# Design review of a minibinder against aminopeptidase N

The target was aminopeptidase N from Gammaproteobacteria, represented by a sequence that may be a single domain of the protein. Its binding site combined a nonpolar patch on neighbouring helices, an arginine-rich stretch and a loop of prolines and glutamates.

Target sequence: MAERKDKRKVIGEPMTDEQIKLFLDLPPEEGENADFHVLIRAYRALRVEDFERFLAFFIEQDGDLRARDDKGRTLIEVMRGHGKNDDYIAVLEQAGG

Starting sequence of the 86-residue minibinder: SMREMVERAIELAEKNEDEFVKRLMEGEILRKFADEVVQELRNRMPPPVIAFFTIAYYGASELNVSEETKREVARIFKELLKEFLQ

A model of the two together, with the target as the first chain:
């Protein structure tokens, strides 16, 4: 398959890899799983294209895509309770979450 | 409604900045509210703006940050609230 050129326009300046990687170091709150904290903050704050890039970095650092919150839920389980996120669910499932 | 809650939060921020900062940084209600605002705005604002707010606000949850930093985070959040109403 020929290389596909991304023609979508991003509103404003696109994020750099360095900016996305800042999420990887977010400290968890007391009692919170560190990997889950990083996952949920990136999910809520990033456009789906940047979230996909974030996931690649997260996996590269051996992050746990199935980390659980204080209610025992993984990120994918939390996301299914939200709306307007079918594309986010797809990229997380493709990554193994 | 979410719009009414946003309008009231802006009024608090303008009327009593110190109380707004306190509720935003220490209160569970405004923290959960900030989550909804950020998630709604992630496709409506320049990506670095939303990401840096998130890093500053949630990165400080267990850190001892200055009052000046807390006020700056709160001022940024007030601007996000105004954008939400657009």
């Amino acid at each position: 398959m020929a290389e596909r050129k991304d023609k979508r326009k991003v509103i404003g300046e696109p994020m750099t890899d360095e900016q996305i990687k800042l999420f990887l170091d977010l400290p968890p709150e007391e009692g919170e799983n560190a990997d889950f904290h990083v996952l949920i903050r990136a999910y809520r704050a990033l456009r789906v294209e940047d979230f996909e890039r974030f996931l690649a970095f997260f996996i590269e650092q051996d992050g746990d895509l199935r980390a659980r919150d204080d209610k025992g839920r993984t990120l994918i389980e939390v996301m299914r309770g939200h709306g307007k996120n079918d594309d986010y669910i797809a990229v997380l499932e493709q990554a193994g979450g | 409604s979410m719009r009414e809650m946003v309008e009231r939060a802006i009024e608090l921020a303008e009327k009593n900045e110190d109380e707004f900062v306190k509720r935003l940084m220490e209160g569970e209600i405004l923290r959960k509210f900030a989550d909804e605002v950020v998630q709604e705005l992630r496709n409506r604002m320049p990506p670095p703006v939303i990401a840096f707010f998130t890093i500053a606000y949630y990165g400080a949850s267990e850190l001892n940050v200055s009052e000046e930093t807390k006020r700056e985070v709160a001022r940024i959040f007030k601007e996000l609230l105004k954008e939400f109403l657009q």

All structures and binding effects described here were predicted by computation, and none was measured.

The binder met the site mainly through helices 3 and 4. Helix 3 supplied most of the polar contacts, especially around target R41 to L46, while helix 4 laid nonpolar side chains over target M15, L22, F23, L26 and A45. Each variant was made from, and compared with, the parent sequence, meaning the best design up to that point.

## Helix 3 and the turn into helix 4

When introduced into the starting binder, Q39I+T54D was predicted to impair binding severely. Binder Q39 had hydrogen-bonded to target Y43, R44 and H82, and binder T54 had rested on target F23 and A45. Isoleucine has no side-chain group for those bonds, and aspartate would bring a charge to a nonpolar surface. Either could have been responsible, and the variant could not be placed reliably on the target.

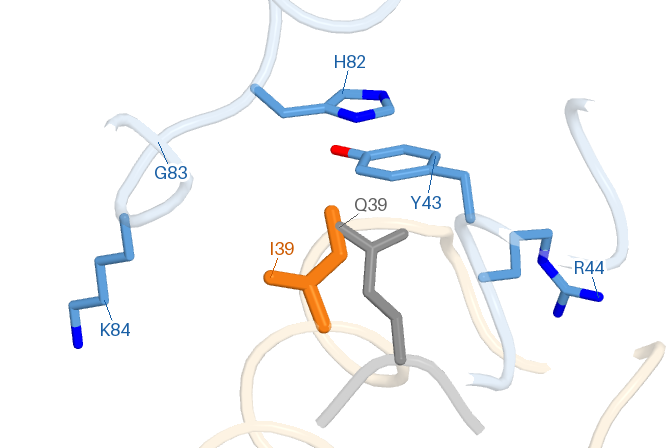
Q39I is shown near target Y43, R44 and H82, with the old side chain in gray, the new one in orange and target residues in blue. Here and below, any dashes link polar atoms that lie close in one sampled model; a bond that most other predictions lack is treated as absent in the text.

The N43I+P48S variant was expected to bind much more weakly than the parent sequence. Binder N43 had only grazed target I11, R47 and Y88, as binder P48 had target E13, M15 and Q19, so lost contacts hardly explained why no dependable complex emerged. The mutations flanked the turn between helices 3 and 4 and may have disturbed its shape.

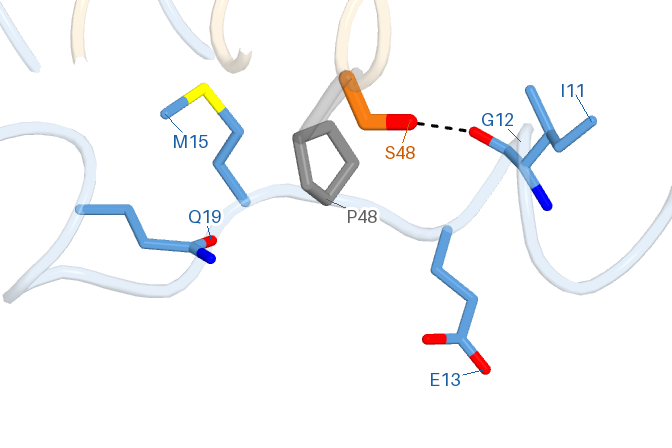
P48S is shown near target E13, M15 and Q19.

Carrying R42V, the binder formed a far weaker predicted interaction, with no settled position on the target. Binder R42 had hydrogen-bonded to the target's Y43 backbone and to Y88 while lying against A45, L46 and Y88. A short, branched valine presumably offered neither the reach nor the hydrogen-bond donors for this job.

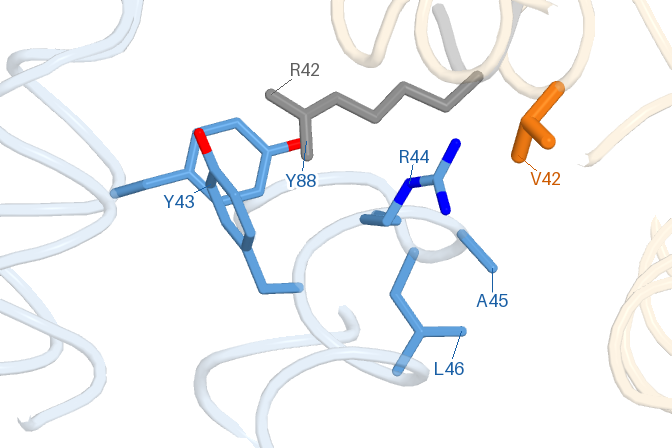
R42V is shown with target Y43, A45, L46 and Y88.

Owing to R42W, the modelled complex weakened sharply and its arrangement became uncertain. Tryptophan offered ample bulk, but its rigid ring probably could not follow arginine's path to target Y43 and Y88 or reproduce the hydrogen bonds there.

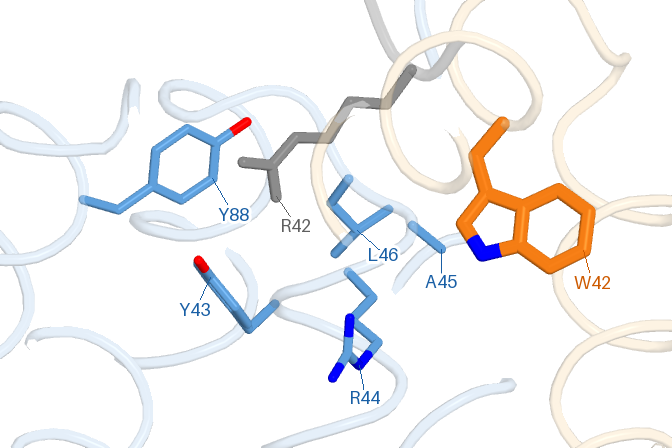
R42W is laid onto the parent's pose beside target Y43, A45 and Y88.

## The nonpolar patch and the edge of helix 3

Introducing I55G greatly impaired predicted binding. Binder I55 had nestled against target L22, F23 and L26, and without it no convincing bound structure was found. Glycine leaves no side chain to cover that patch and also tends to loosen helices, so both effects may have contributed.

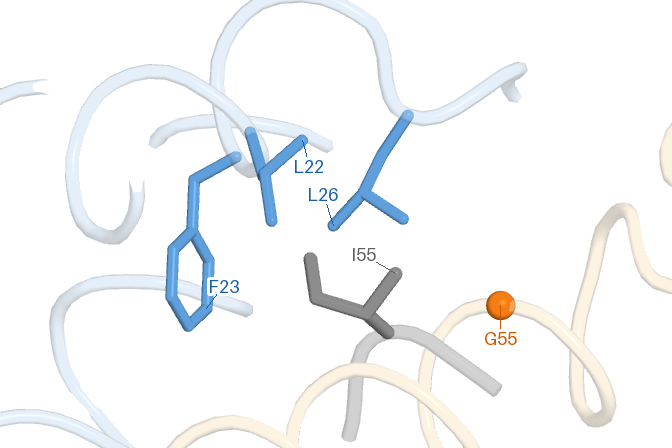
I55G is laid onto the parent's pose facing target L22, F23 and L26.

The E36Y variant was expected to bind far less tightly than the parent sequence. Binder E36 had made no persistent contact with the target, and the variant's placement was uncertain, so the contacts left this result unexplained. Losing a negative charge near target R44 was one possible cause.

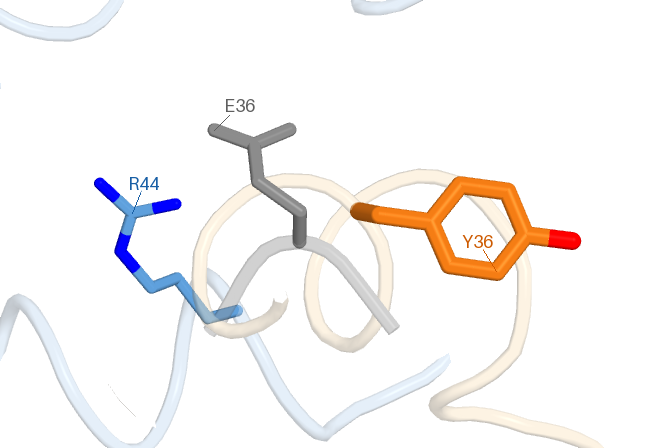
E36Y is laid onto the parent's pose near target R44.

With P48W+I55D, the binder's computed interaction was much weaker and had no well-defined geometry. Aspartate at binder position 55 would face target L22, F23 and L26, where burying a charge should be costly. Tryptophan also replaced a compact proline near the start of helix 4, so the loss could not be assigned to either mutation alone.

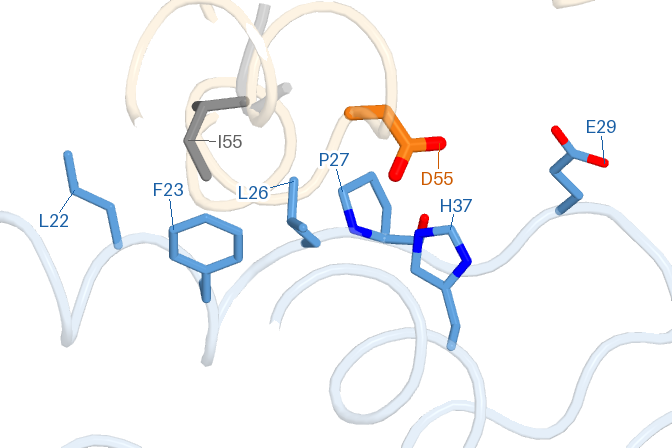
I55D is laid onto the parent's pose near target L22, F23 and L26.

## The target loop from L26 to E30

As a result of G59K, the predicted complex weakened greatly, and the starting design remained the parent sequence. Binder G59 had only brushed target L26 and P27. A long, charged side chain may have been hard to accommodate in these surroundings, although the variant gave no trustworthy structure in which to check this.

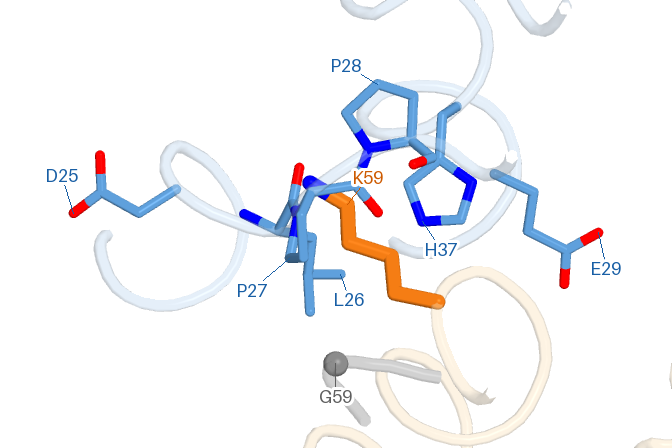
G59K is laid onto the parent's pose beside target L26, P27 and P28.

When introduced together, G59K+E62R improved predicted binding, and this variant became the parent sequence. Binder K59 now lay against target L26 and P27. Binder R62 rested on target P27 and E29, whereas E62 had scarcely reached the loop. Binder Y58 also gained contact with target H37, and binder L63 with target P27.

Since G59K alone had fared badly, E62R made the difference in that background, perhaps by removing a negative charge near target E29 and letting the end of helix 4 settle against the loop. E62R was not tried alone, so whether K59 added anything remained open.

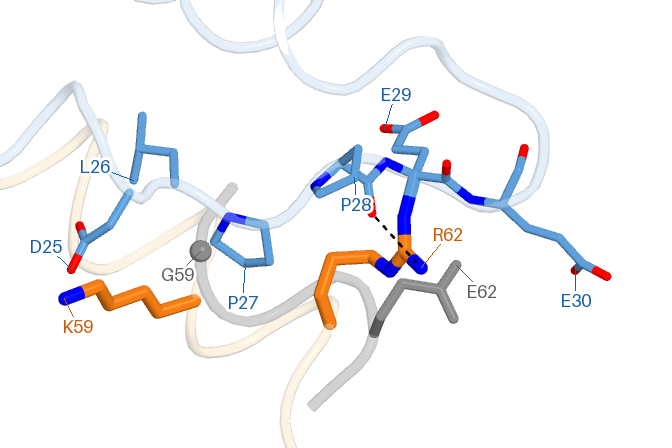
G59K+E62R is shown along target L26, P27, P28 and E29.

## The centre of the interface

The A51R variant was expected to bind much more weakly than its new parent. Binder A51 had fitted against target M15 and F23. Arginine kept those contacts and reached target Q19 as well, but binder P48 lost its hold on target M15. The likely problem was a large, charged residue in a close-fitting nonpolar space.

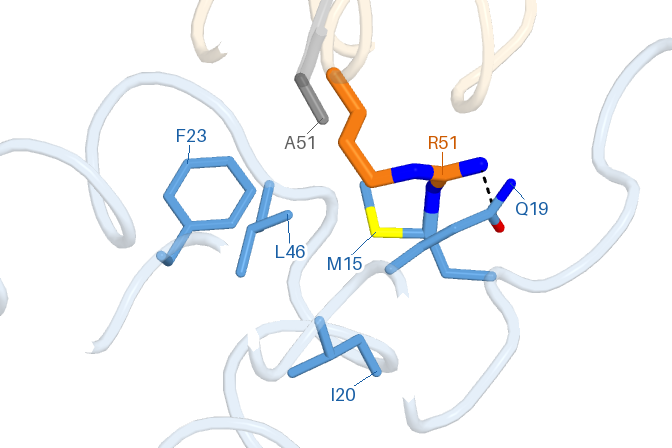
A51R is shown with target M15, Q19 and F23.

Carrying R42M, the binder made a far weaker modelled interaction than the parent sequence did. Binder R42 had hydrogen-bonded to target Y43 and Y88 and, through its own backbone, to target R47. Methionine made no lasting contact, and the binder adopted a different pose. Together with the valine and tryptophan results, this suggested that the position needed arginine's polar tip as well as its length.

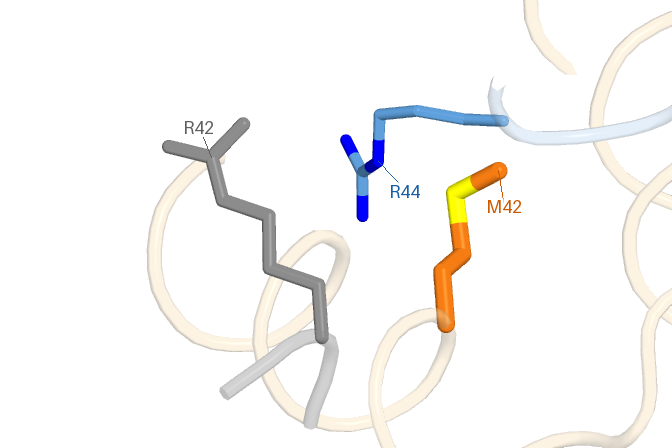
R42M is shown near target R44, with the old binder laid onto the new pose.

Owing to F52M, the predicted complex strengthened greatly, and the mutation was carried forward. Binder F52 had touched target D6, Q19 and L22, whereas methionine kept only Q19 and L22. Elsewhere, binder R42 gained a hydrogen bond to the backbone of target R44, and binder K59 lost contact with target P27. Flexible methionine may have let the helices seat better than a rigid ring did, although these modest changes did not fully explain so large a gain.

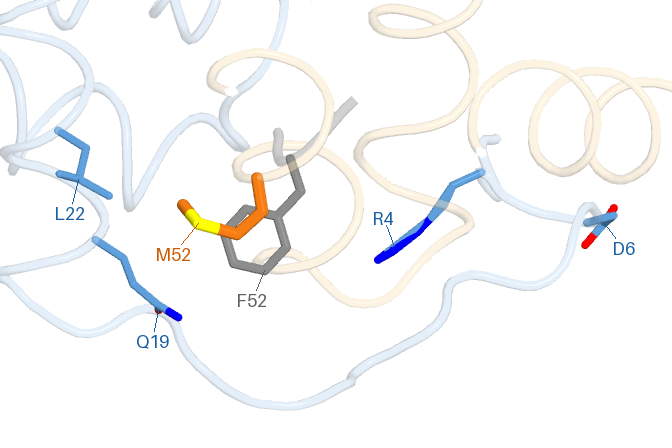
F52M is shown with target D6, Q19 and L22.

When placed in this parent sequence, Q39F impaired predicted binding. Phenylalanine lay against target Y43 and R44 but gave up glutamine's hydrogen bonds to them. Binder D35 lost its packing against target R44, and binder R42 lost both its bond to the R44 backbone and its contact with target A45. A new salt bridge from binder E36 to target R44 apparently did not compensate.

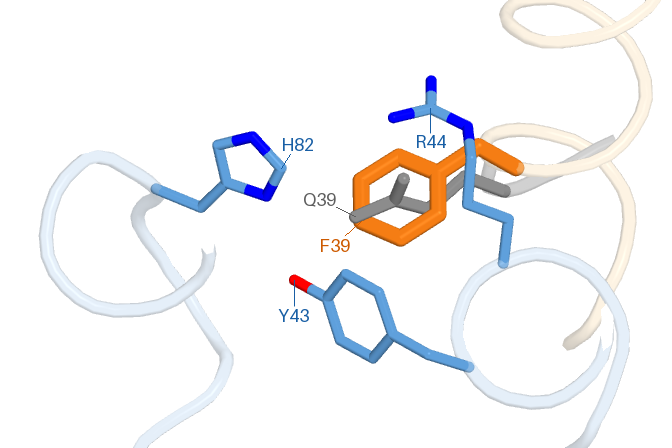
Q39F is shown with target Y43, R44 and H82.

## The rim around target E29 and R41

The R62Q variant was expected to bind about as tightly as the parent sequence, which was retained. By this stage, binder R62 formed a salt bridge with target E29 and hydrogen bonds to target H37 and the P27 backbone. Glutamine lost these but still lay against P27 and E29. This suggested that covering the loop without a negative charge mattered more than the polar bonds.

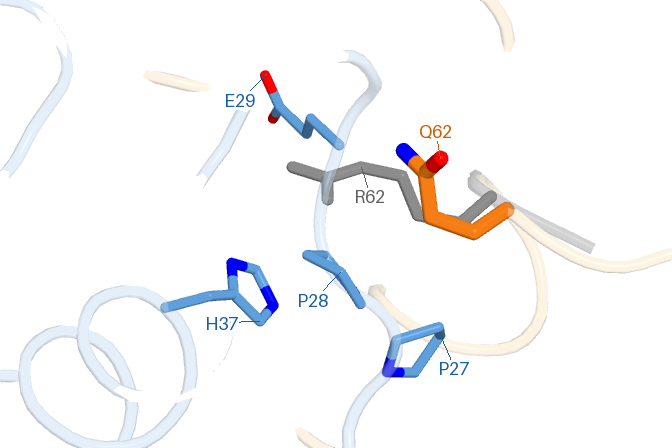
R62Q is shown with target P27, E29 and H37.

Carrying S61R, the binder formed a stronger predicted interaction and became the parent sequence. Binder S61 had not engaged the target consistently, whereas arginine reached target E29 and formed a salt bridge. Binder R31 and R62 gave up their own bridges to E29, with R31 now lying against it instead. Like charges also drew close: binder E28 to target E29, and binder R31 to target R41. Position 61 may have offered a good enough approach to E29 to outweigh these costs.

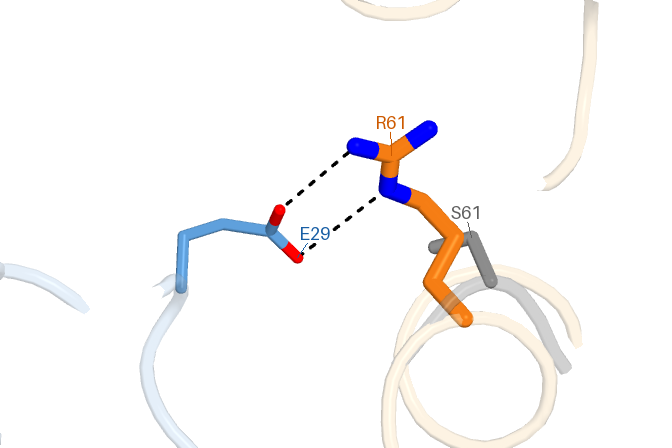
S61R is shown with target E29.

With Y58H, the modelled complex stayed about as strong as before, and the mutation was not carried forward. Binder Y58 had lain against target E29, H37 and R41 and hydrogen-bonded to R41. The smaller histidine kept only the packing and hydrogen bond with R41, which implied that these were the more useful part of tyrosine's role.

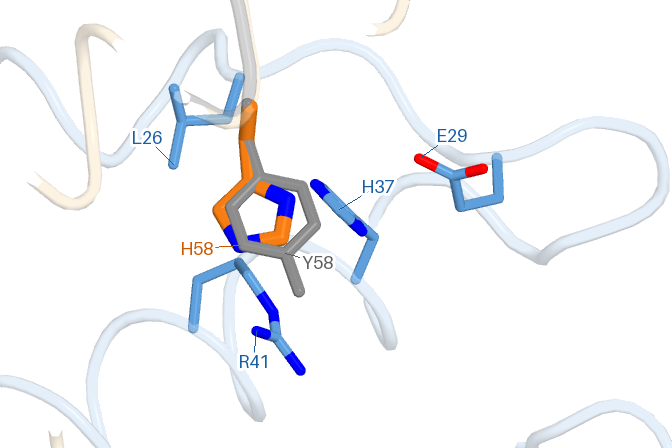
Y58H is shown with target E29, H37 and R41.

## The interface as a whole

The best design was the F52M+G59K+S61R+E62R variant. Its interface was modelled with confidence, and it was predicted to bind far better than the starting design.

Final sequence: SMREMVERAIELAEKNEDEFVKRLMEGEILRKFADEVVQELRNRMPPPVIAMFTIAYYKARRLNVSEETKREVARIFKELLKEFLQ

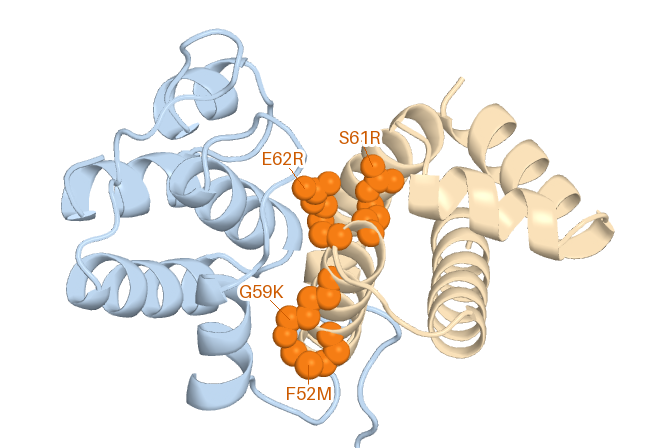
The final complex is shown with the target in pale blue, the binder in pale orange and the side chains that differ from the start as orange spheres.

On binder helix 3, the predictions favored polar side chains matched to the target's arginine-rich stretch. R42, which bonded to the target backbone and Y88, tolerated none of the replacements tried, and hydrogen-bonding glutamine was preferred to phenylalanine at position 39. The acidic D35 and E36 complemented the target's arginines, with both bridging to R44 in the final model and D35 also to R41.

On helix 4, they favored a close nonpolar fit over target M15, L22, F23 and L26: a small residue at binder position 51, flexible methionine at 52 and a substantial hydrophobic side chain at 55. At the rim, they favored arginine at 61 to pair with target E29, arginine or glutamine at 62 to cover the loop, and a hydrogen-bonding ring at 58 against target R41.

The predictions argued against replacing binder R42, crowding position 51, stripping the side chain from 55, exchanging E36 for tyrosine, or adding K59 while E62 remained. Aspartate facing the nonpolar patch and changes around the turn into helix 4 also looked unfavorable, although that evidence came only from paired mutations.